# Pairing Charge and Apolar Surface on an L,D-Transpeptidase Domain

Carboxylates and hydrocarbon make different demands on a binding partner: a charged group needs compensation for the water it gives up, whereas an apolar surface needs a close fit. Both occurred side by side at this site on an L,D-transpeptidase catalytic domain-containing protein from Alphaproteobacteria, the target of a 90-residue helical minibinder. All structures and binding outcomes described here were computed, with none measured experimentally.

Target sequence: MTRDLFPPPAALSRRALVLGTPLLLAACVTNSPPPVVQTLGDPRYGEVVGEPFEVPAVDTSGLDPRLLRQVVDYPSKYPVGTIVVDVPNRYLYLVEKDGKAIRYGVGVGKQGYSYRGWATIKRKEKWPHWTPTPNMIAKQPERYKPYAAGLPGGETNPLGPRALYLYDGDRDTMFRLHGTIEPDTIGTEVSSGCIRLLNQDIIDLYERVPLGTRVIVINN

Starting binder sequence: MTVDELIASVKDYLASNDDRLDIFARWLLRLILRGARRARRGGGRADYERYRRKIRRQLRRFPFDAETRRALEAFADAFDAVFEAALRRQ

Predicted starting complex, target first:
Amino acid sequence: MTRDLFPPPAALSRRALVLGTPLLLAACVTNSPPPVVQTLGDPRYGEVVGEPFEVPAVDTSGLDPRLLRQVVDYPSKYPVGTIVVDVPNRYLYLVEKDGKAIRYGVGVGKQGYSYRGWATIKRKEKWPHWTPTPNMIAKQPERYKPYAAGLPGGETNPLGPRALYLYDGDRDTMFRLHGTIEPDTIGTEVSSGCIRLLNQDIIDLYERVPLGTRVIVINN
Amino acid sequence: MTVDELIASVKDYLASNDDRLDIFARWLLRLILRGARRARRGGGRADYERYRRKIRRQLRRFPFDAETRRALEAFADAFDAVFEAALRRQ
């Protein structure tokens, strides 16, 4: 290793100066009561602050604890950083070192549009635009045709705060990993062909995975 | 109407109409439930104003059918009455 990979010793003095600056700005904050962060069980699933739209807390007391994000033993043949979507069991694994993975509970579409095989994340969006699919409009036009122009990102957008878009080469598979406005459906089969995560979980996953991340969808 | 009666009424409406309601109507009804539960747990004026603003924005923003809109407006009015009564008891 070279010393160019480490901050120089002067970084400690630089950090002290930065701390001094935030203390001056914090004087304005000390005249305000701290905001109340709402939690409804597991604190990892409390209200998310600092987003352009509200991300409410999830009531985890009614959820199967296995659906909450956790590190598990996961000996696998896949490289570190691979996403494994286990459709039958409704889990998503981010493969980690040392035979571990981060497991996320997911909601999975039951019919029609399930993808199977390898894909690559080629697009990532915070607060994505949502459009109903042509099939949703065709099947239930009175319900979905009014939304045909789509919705911008926001707290009522069905994709939630993050989406990861799966491609097979240059082809958009239409298979998405995304949040939800219906957190009580995680761990169930849903009517859409999408993979839903709790919003706190898709935010966590989004921050961990770069463009080019490989995804294997296991659907048997 | 009490906060518990409002919660029960919204839950009954959701259960009886799940297959007819779109995802945005269900979101609004669940928002009303969260707000009513917050009132029951001693929520303050800032909580009330936040929920009221979101509920009314949702009603205005989305094209609900007339039957659904009437029900949602009635629940929104009941929510205001219930939360304001809870604030007066503090």

In the starting model, the binder's second helix laid Ile23, Phe24 and Trp27 against target loops, while its Arg26 and Arg30 paired with acidic side chains. Lys54 added salt bridges from the third helix. Each variant was compared with the baseline, the best design up to that point.

## Phe24Tyr

The Phe24Tyr variant, modelled in complex with the target, was seemingly a weaker binder. Phe24, in the second helix, had nestled among target Trp130, Tyr147, Leu151 and Pro158. Tyrosine kept Tyr147 and Leu151 and reached Thr156, but left Trp130 and Pro158 as the binder moved. The added hydroxyl may have been awkward to accommodate on a rigid ring in that position.

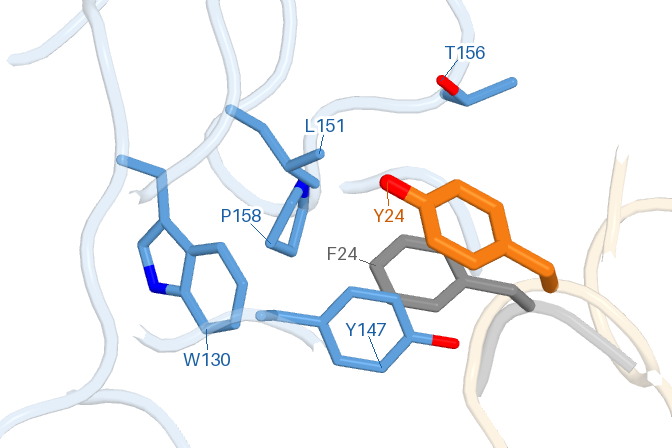
Phe24Tyr beside target Trp130, Tyr147, Leu151, Thr156 and Pro158, with the old side chain gray, the new one orange and target residues blue. Here and below, any dashes link polar atoms that lie close in one sampled model; a bond that most other predictions lack is treated as absent in the text.

## Arg61Lys

Arg61Lys was predicted to leave the binder about as sticky toward the target as before. This third-helix arginine had only grazed target Leu151 and Thr156, and lysine still brushed Thr156, so the exchange preserved the charge and disturbed little.

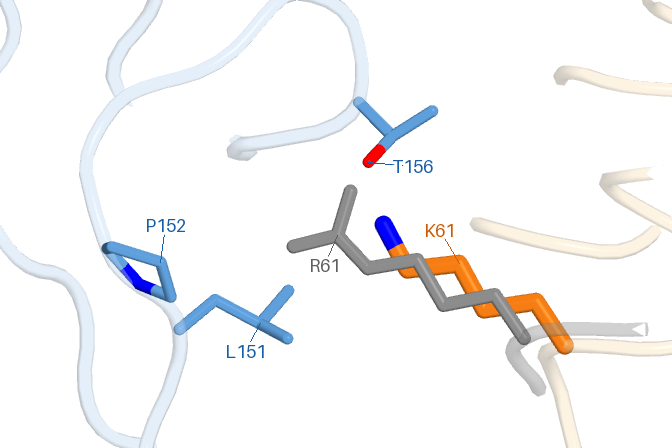
Arg61Lys with target Leu151, Pro152 and Thr156.

## Asp19Glu/Ile23Val/Arg61Gln

Asp19Glu/Ile23Val/Arg61Gln was classed as neutral in predicted affinity. Glu19, in the first helix, retained a backbone hydrogen bond with target Arg143. Val23, one carbon shorter than isoleucine, lost target Pro158 but held Ile181 and Glu182, while Gln61 made no lasting contact. These small losses appeared tolerable together.

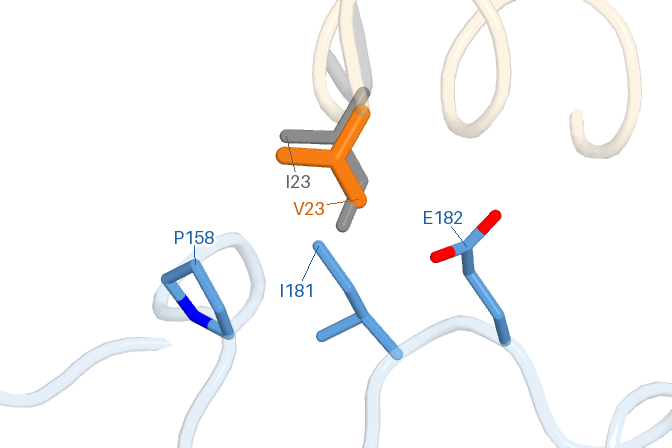
Ile23Val with target Pro158, Ile181 and Glu182.

## Asp22Val/Arg30Ala/Lys54Asp

In the models, Asp22Val/Arg30Ala/Lys54Asp was a far weaker binder, with no reliable placement on the target. The binder's loop residue Asp22 had hydrogen-bonded to target Tyr147, Arg30 had paired with Glu182 and Asp184, and Lys54 with Glu54 and Glu155. Removing these partners while facing acid with acid plausibly spoiled the electrostatic match, although no single mutation could be blamed.

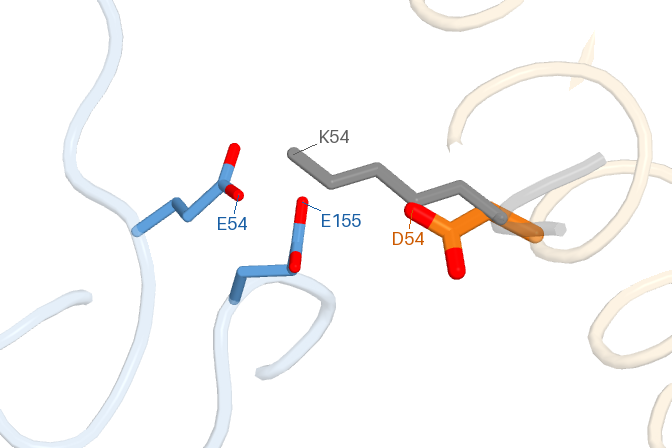
Lys54Asp near target Glu54 and Glu155, with the variant laid onto the earlier design's pose.

## Trp27Arg

Trp27Arg made the binder much less sticky in the prediction, leaving its position uncertain. The second-helix indole had rested against target Glu155, Thr156 and Ile181. Arginine might have complemented the glutamate, but its flexible chain presumably could not replace a broad, rigid ring. Nearby negative charge was not enough to make this a suitable place for a cation.

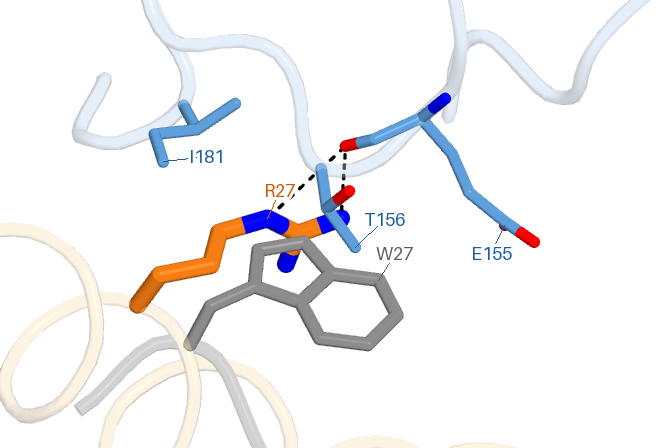
Trp27Arg with target Glu155, Thr156 and Ile181.

## Tyr51Phe

The calculations classified Tyr51Phe as affinity-neutral. Neither ring engaged the target consistently from this third-helix position, so the hydroxyl apparently contributed little. Elsewhere, binder Arg30 settled against target Glu182 without evident benefit.

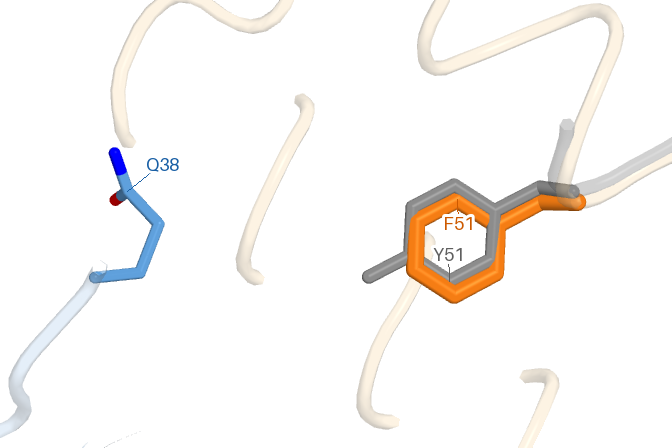
Tyr51Phe with target Gln38.

## Asp19Gln/Phe24Met/Phe62Gln

The modelled Asp19Gln/Phe24Met/Phe62Gln variant was seemingly no different as a binder. Met24 lay against target Tyr147 and Thr156, while Gln62, in a loop, gave up phenylalanine's packing with Tyr147 and Leu151. Gln19 hydrogen-bonded to target Gln140 instead of Arg143. The binder also moved, bringing its Ile23 to target Trp130, and this rearrangement may have offset the loss of the aromatic rings.

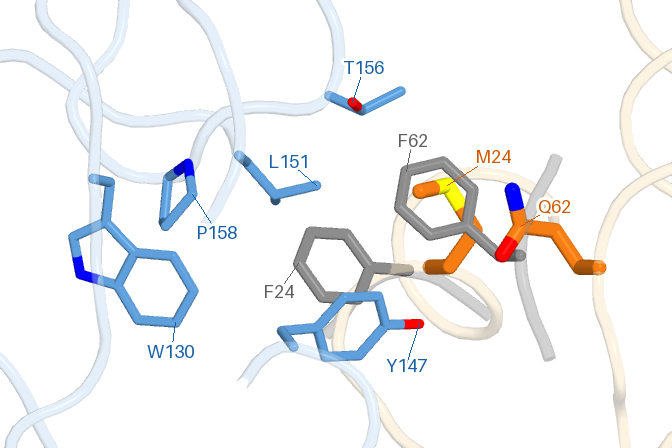
Phe24Met/Phe62Gln with target Trp130, Tyr147, Leu151, Thr156 and Pro158.

## Asp19Ser/Leu21Glu/Phe24Arg

Asp19Ser/Leu21Glu/Phe24Arg rendered the binder neither more nor less sticky, by prediction. Arg24 retained packing against target Tyr147 and formed a backbone hydrogen bond with it. Ser19 turned to target Gln140, and Glu21, like the loop leucine it replaced, merely skimmed Arg143. Binder Ile23 again moved to target Trp130. In this setting position 24 tolerated even a charge, so polarity alone could not explain the tyrosine result.

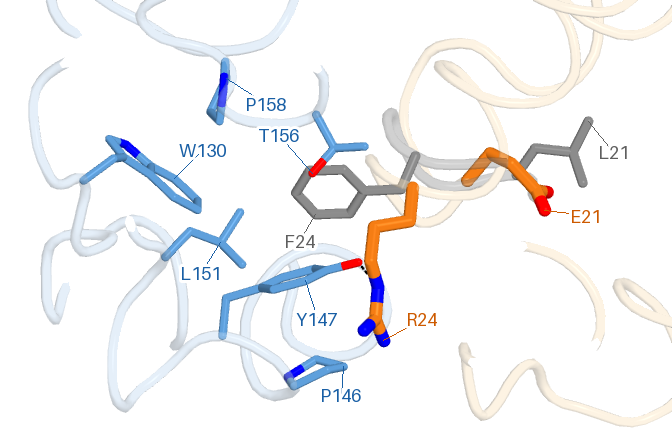
Phe24Arg/Leu21Glu with target Trp130, Pro146, Tyr147, Leu151, Thr156 and Pro158.

## Ser16Ala

Ser16Ala fell into the neutral class for computed affinity. Both side chains stayed clear of the target from this first-helix position. Hydrogen bonds from binder Asp19 to target Arg143 and from Asp22 to Tyr147 disappeared, suggesting that neither was essential.

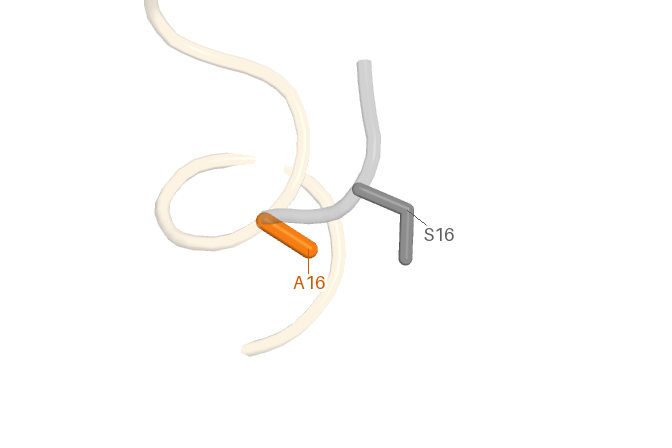
Ser16Ala, with no target residue close enough to be drawn.

## Gln58Tyr

Modelled with the target, the Gln58Tyr variant appeared to be a stronger binder, and it became the baseline. Glutamine in the third helix had scarcely reached target Thr156. Tyrosine lay against that residue and hydrogen-bonded to Glu155, probably combining a ring that covered the loop with a donor suited to its acidic character. The binder also reseated itself, its Asp22 forming a salt bridge with target Arg143 as backbone hydrogen bonds to that arginine lapsed, so the gain may not have been wholly local.

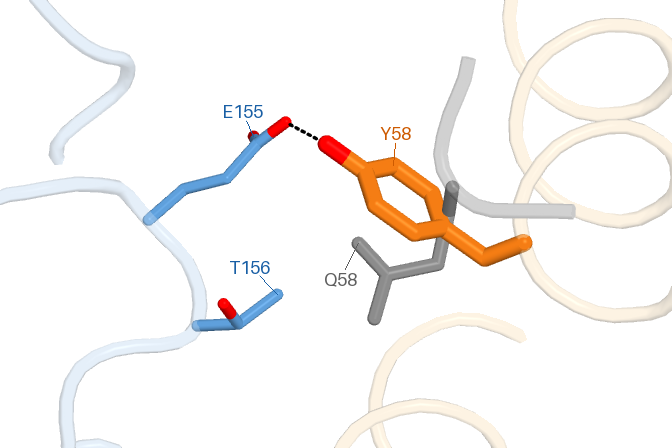
Gln58Tyr with target Glu155 and Thr156.

## Asp18Phe/Asp19Glu/Glu49Asp

Asp18Phe/Asp19Glu/Glu49Asp was predicted to make the binder stickier, and all three mutations joined Tyr58 in the new baseline. None of the replaced residues had held a persistent contact. Phe18, in the first helix, now leaned on target Thr185, Glu19 lightly met Arg143, and Asp49 in the third helix remained uninvolved.

In the adjusted complex, binder Ile23 regained target Ile181 and Glu182, and Arg20 recovered its backbone hydrogen bond with Arg143, while Asp22 lost its salt bridge. Exchanging a carboxylate for a ring near an acidic patch was a plausible source of the gain, but Phe18 was never tested alone.

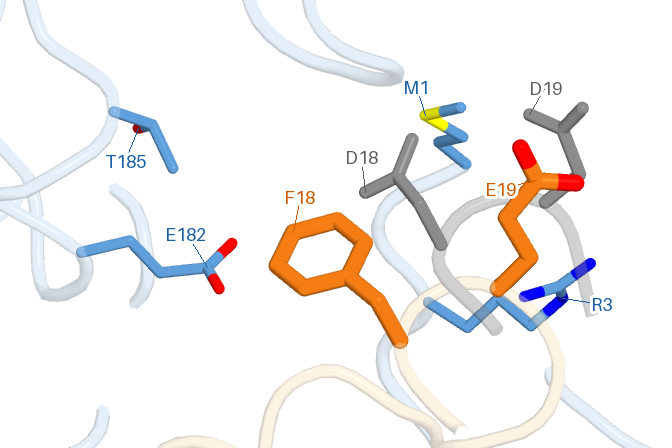
Asp18Phe/Asp19Glu with target Met1, Arg3, Glu182 and Thr185.

## Tyr58Asp

Tyr58Asp was classified computationally as affinity-reducing. Aspartate lost the ring's packing and its hydrogen bond to target Glu155, keeping only a glancing contact with Thr156. Binder Trp27 also lost a hydrogen bond to the Glu155 backbone. New polar contacts, including binder Arg50 with target Glu54, did not compensate. Like the original glutamine, aspartate probably covered too little surface, and it also brought negative charge toward a glutamate.

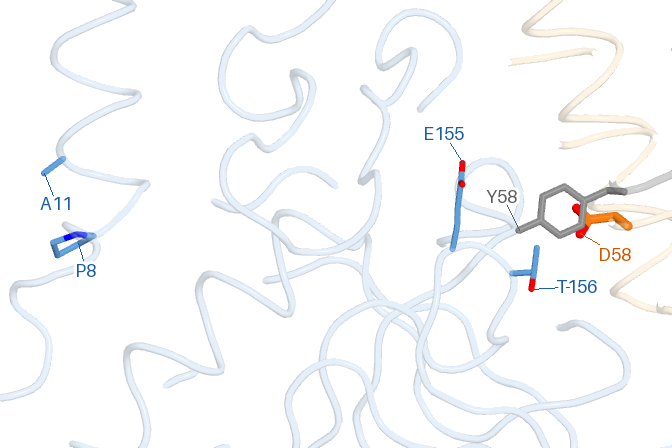
Tyr58Asp with target Pro8, Ala11, Glu155 and Thr156.

## Glu19Phe/Phe24Asn/Pro63Tyr

The Glu19Phe/Phe24Asn/Pro63Tyr variant emerged from modelling as a far weaker binder. Asn24 hydrogen-bonded to target Tyr147 but surrendered the packing against Tyr147 and Leu151. Phe19 only brushed target Arg143 and Val190, and loop position 63 remained disengaged. Asparagine may have been too short to cover what phenylalanine, methionine and arginine had reached, although the other mutations could have contributed.

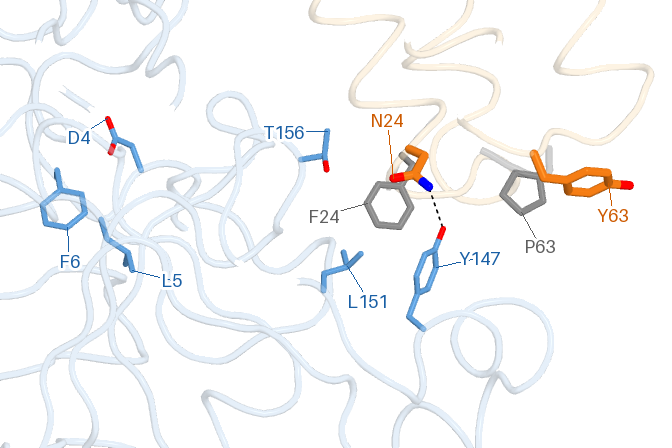
Phe24Asn/Pro63Tyr with target Asp4, Leu5, Phe6, Tyr147, Leu151 and Thr156.

## Phe24Arg/Arg38Val/Tyr58Leu

Phe24Arg/Arg38Val/Tyr58Leu sharply reduced predicted stickiness, and no dependable binding arrangement emerged. The mutations removed the ring that had met target Tyr147 and Leu151 and the phenol that had engaged Glu155 and Thr156; second-helix Arg38 had made no regular contact. Because Arg24 had been tolerated in an earlier background, the cause may have been the loss of Tyr58 or the combination.

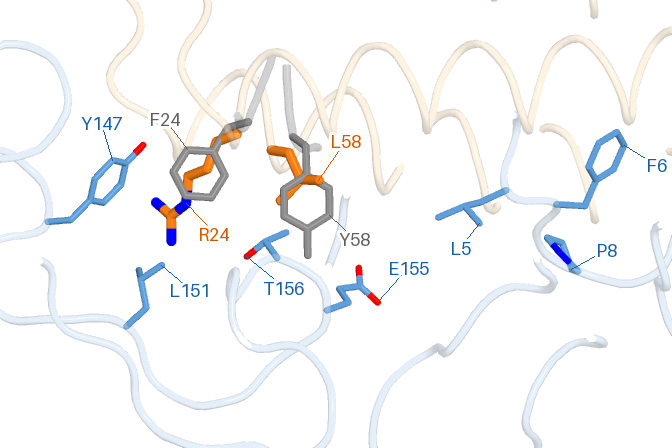
Phe24Arg/Tyr58Leu with target Leu5, Phe6, Pro8, Tyr147, Leu151, Glu155 and Thr156.

## Leu21Trp

Leu21Trp was assigned a neutral effect on predicted affinity. The loop leucine had been out of contact, and the larger indole only skirted target Arg143, so the extra bulk apparently found little to cover. A salt bridge between binder Arg37 and target Asp59 appeared as the complex adjusted, without net advantage.

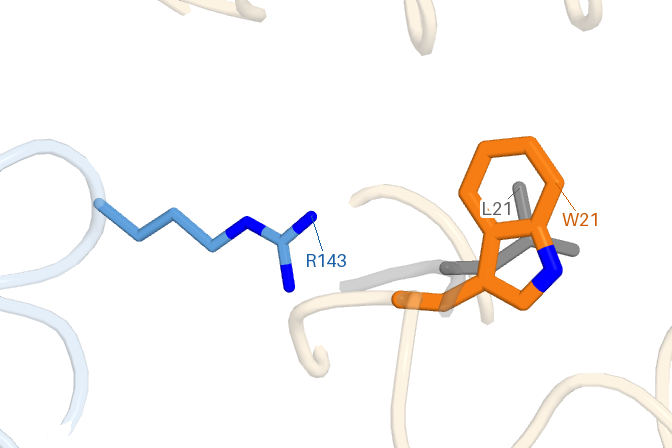
Leu21Trp with target Arg143.

## Asp22Glu/Arg26Ile/Arg41Lys

The modelled Asp22Glu/Arg26Ile/Arg41Lys variant seemed a weaker binder, despite several new contacts. Previously disengaged, binder position 22 now reached target Arg143 and hydrogen-bonded to Tyr147. Lys41, replacing a second-helix arginine that had grazed target Leu40, bonded to Asp59 and Ser61. However, Ile26 lay against Arg143 instead of forming arginine's salt bridge with target Glu182, and binder Ile23 withdrew from Pro158 and Ile181. Peripheral gains apparently failed to repay central losses.

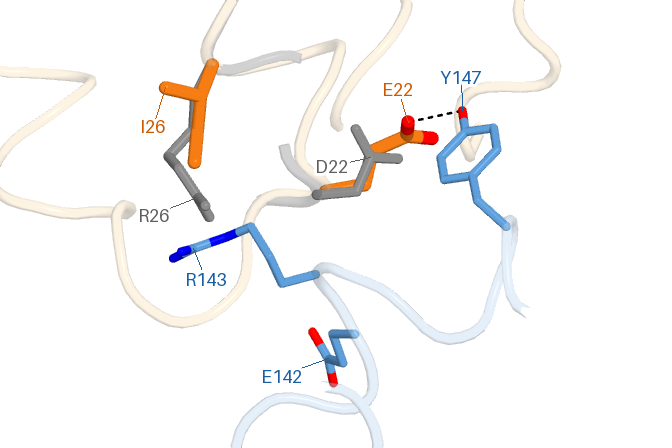
Asp22Glu/Arg26Ile near target Glu142, Arg143 and Tyr147, with the old binder laid onto the new pose.

## Arg30Tyr

Arg30Tyr left the binder less sticky according to the prediction. Tyrosine preserved this second-helix position's packing against target Glu182 but lost the salt bridges to Glu182 and Asp184, and the binder moved. A neutral phenol was probably a poor substitute for a guanidinium group able to serve neighbouring carboxylates.

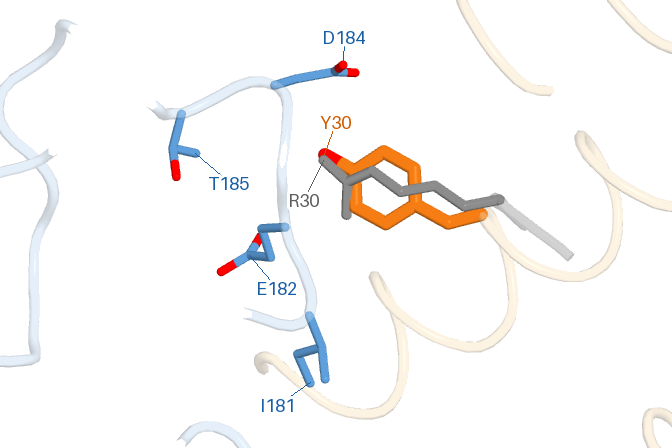
Arg30Tyr with target Ile181, Glu182, Asp184 and Thr185.

## The resulting design

The best design carried Asp18Phe/Asp19Glu/Glu49Asp/Gln58Tyr. Its predicted binding was far better than that of the starting binder, and its interface was modelled with confidence.

Final binder sequence: MTVDELIASVKDYLASNFERLDIFARWLLRLILRGARRARRGGGRADYDRYRRKIRRYLRRFPFDAETRRALEAFADAFDAVFEAALRRQ

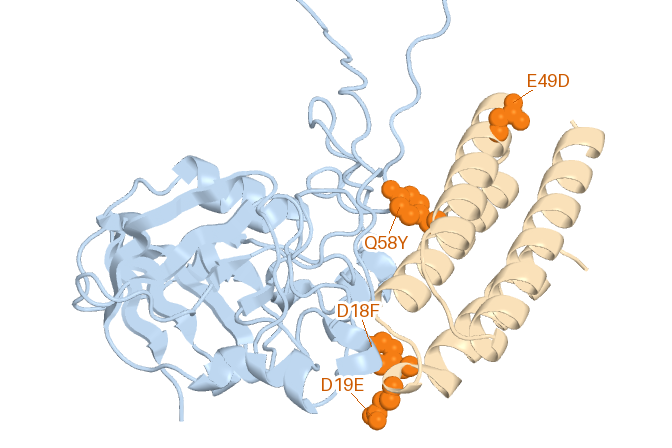
The final complex, with the target pale blue, the binder pale orange and side chains differing from the start as orange spheres.

## What the target asked of a binder

The predictions favored aromatic coverage of the target's Glu155 and Thr156 loop, supplied by binder Trp27 and Tyr58, each also able to donate a hydrogen bond. Around these rings they favored cations: Arg30 facing target Glu182 and Asp184 and, on evidence from combined mutations only, Arg26 facing Glu182 and Lys54 facing Glu54 and Glu155.

Apolar contacts completed the modelled interface, with binder Ile23 against target Pro158 and Ile181, Phe24 against Tyr147 and Leu151, and possibly a useful contribution from Phe18 against Thr185. Position 24 depended on context, accepting methionine or arginine in some combinations, while positions 16, 21, 51 and 61 tolerated the substitutions tried.

The models argued against tyrosine at binder position 24 or 30, arginine in place of Trp27, and acidic side chains facing target Glu155. Extra contacts at the rim were no substitute for the central rings and charge pairs.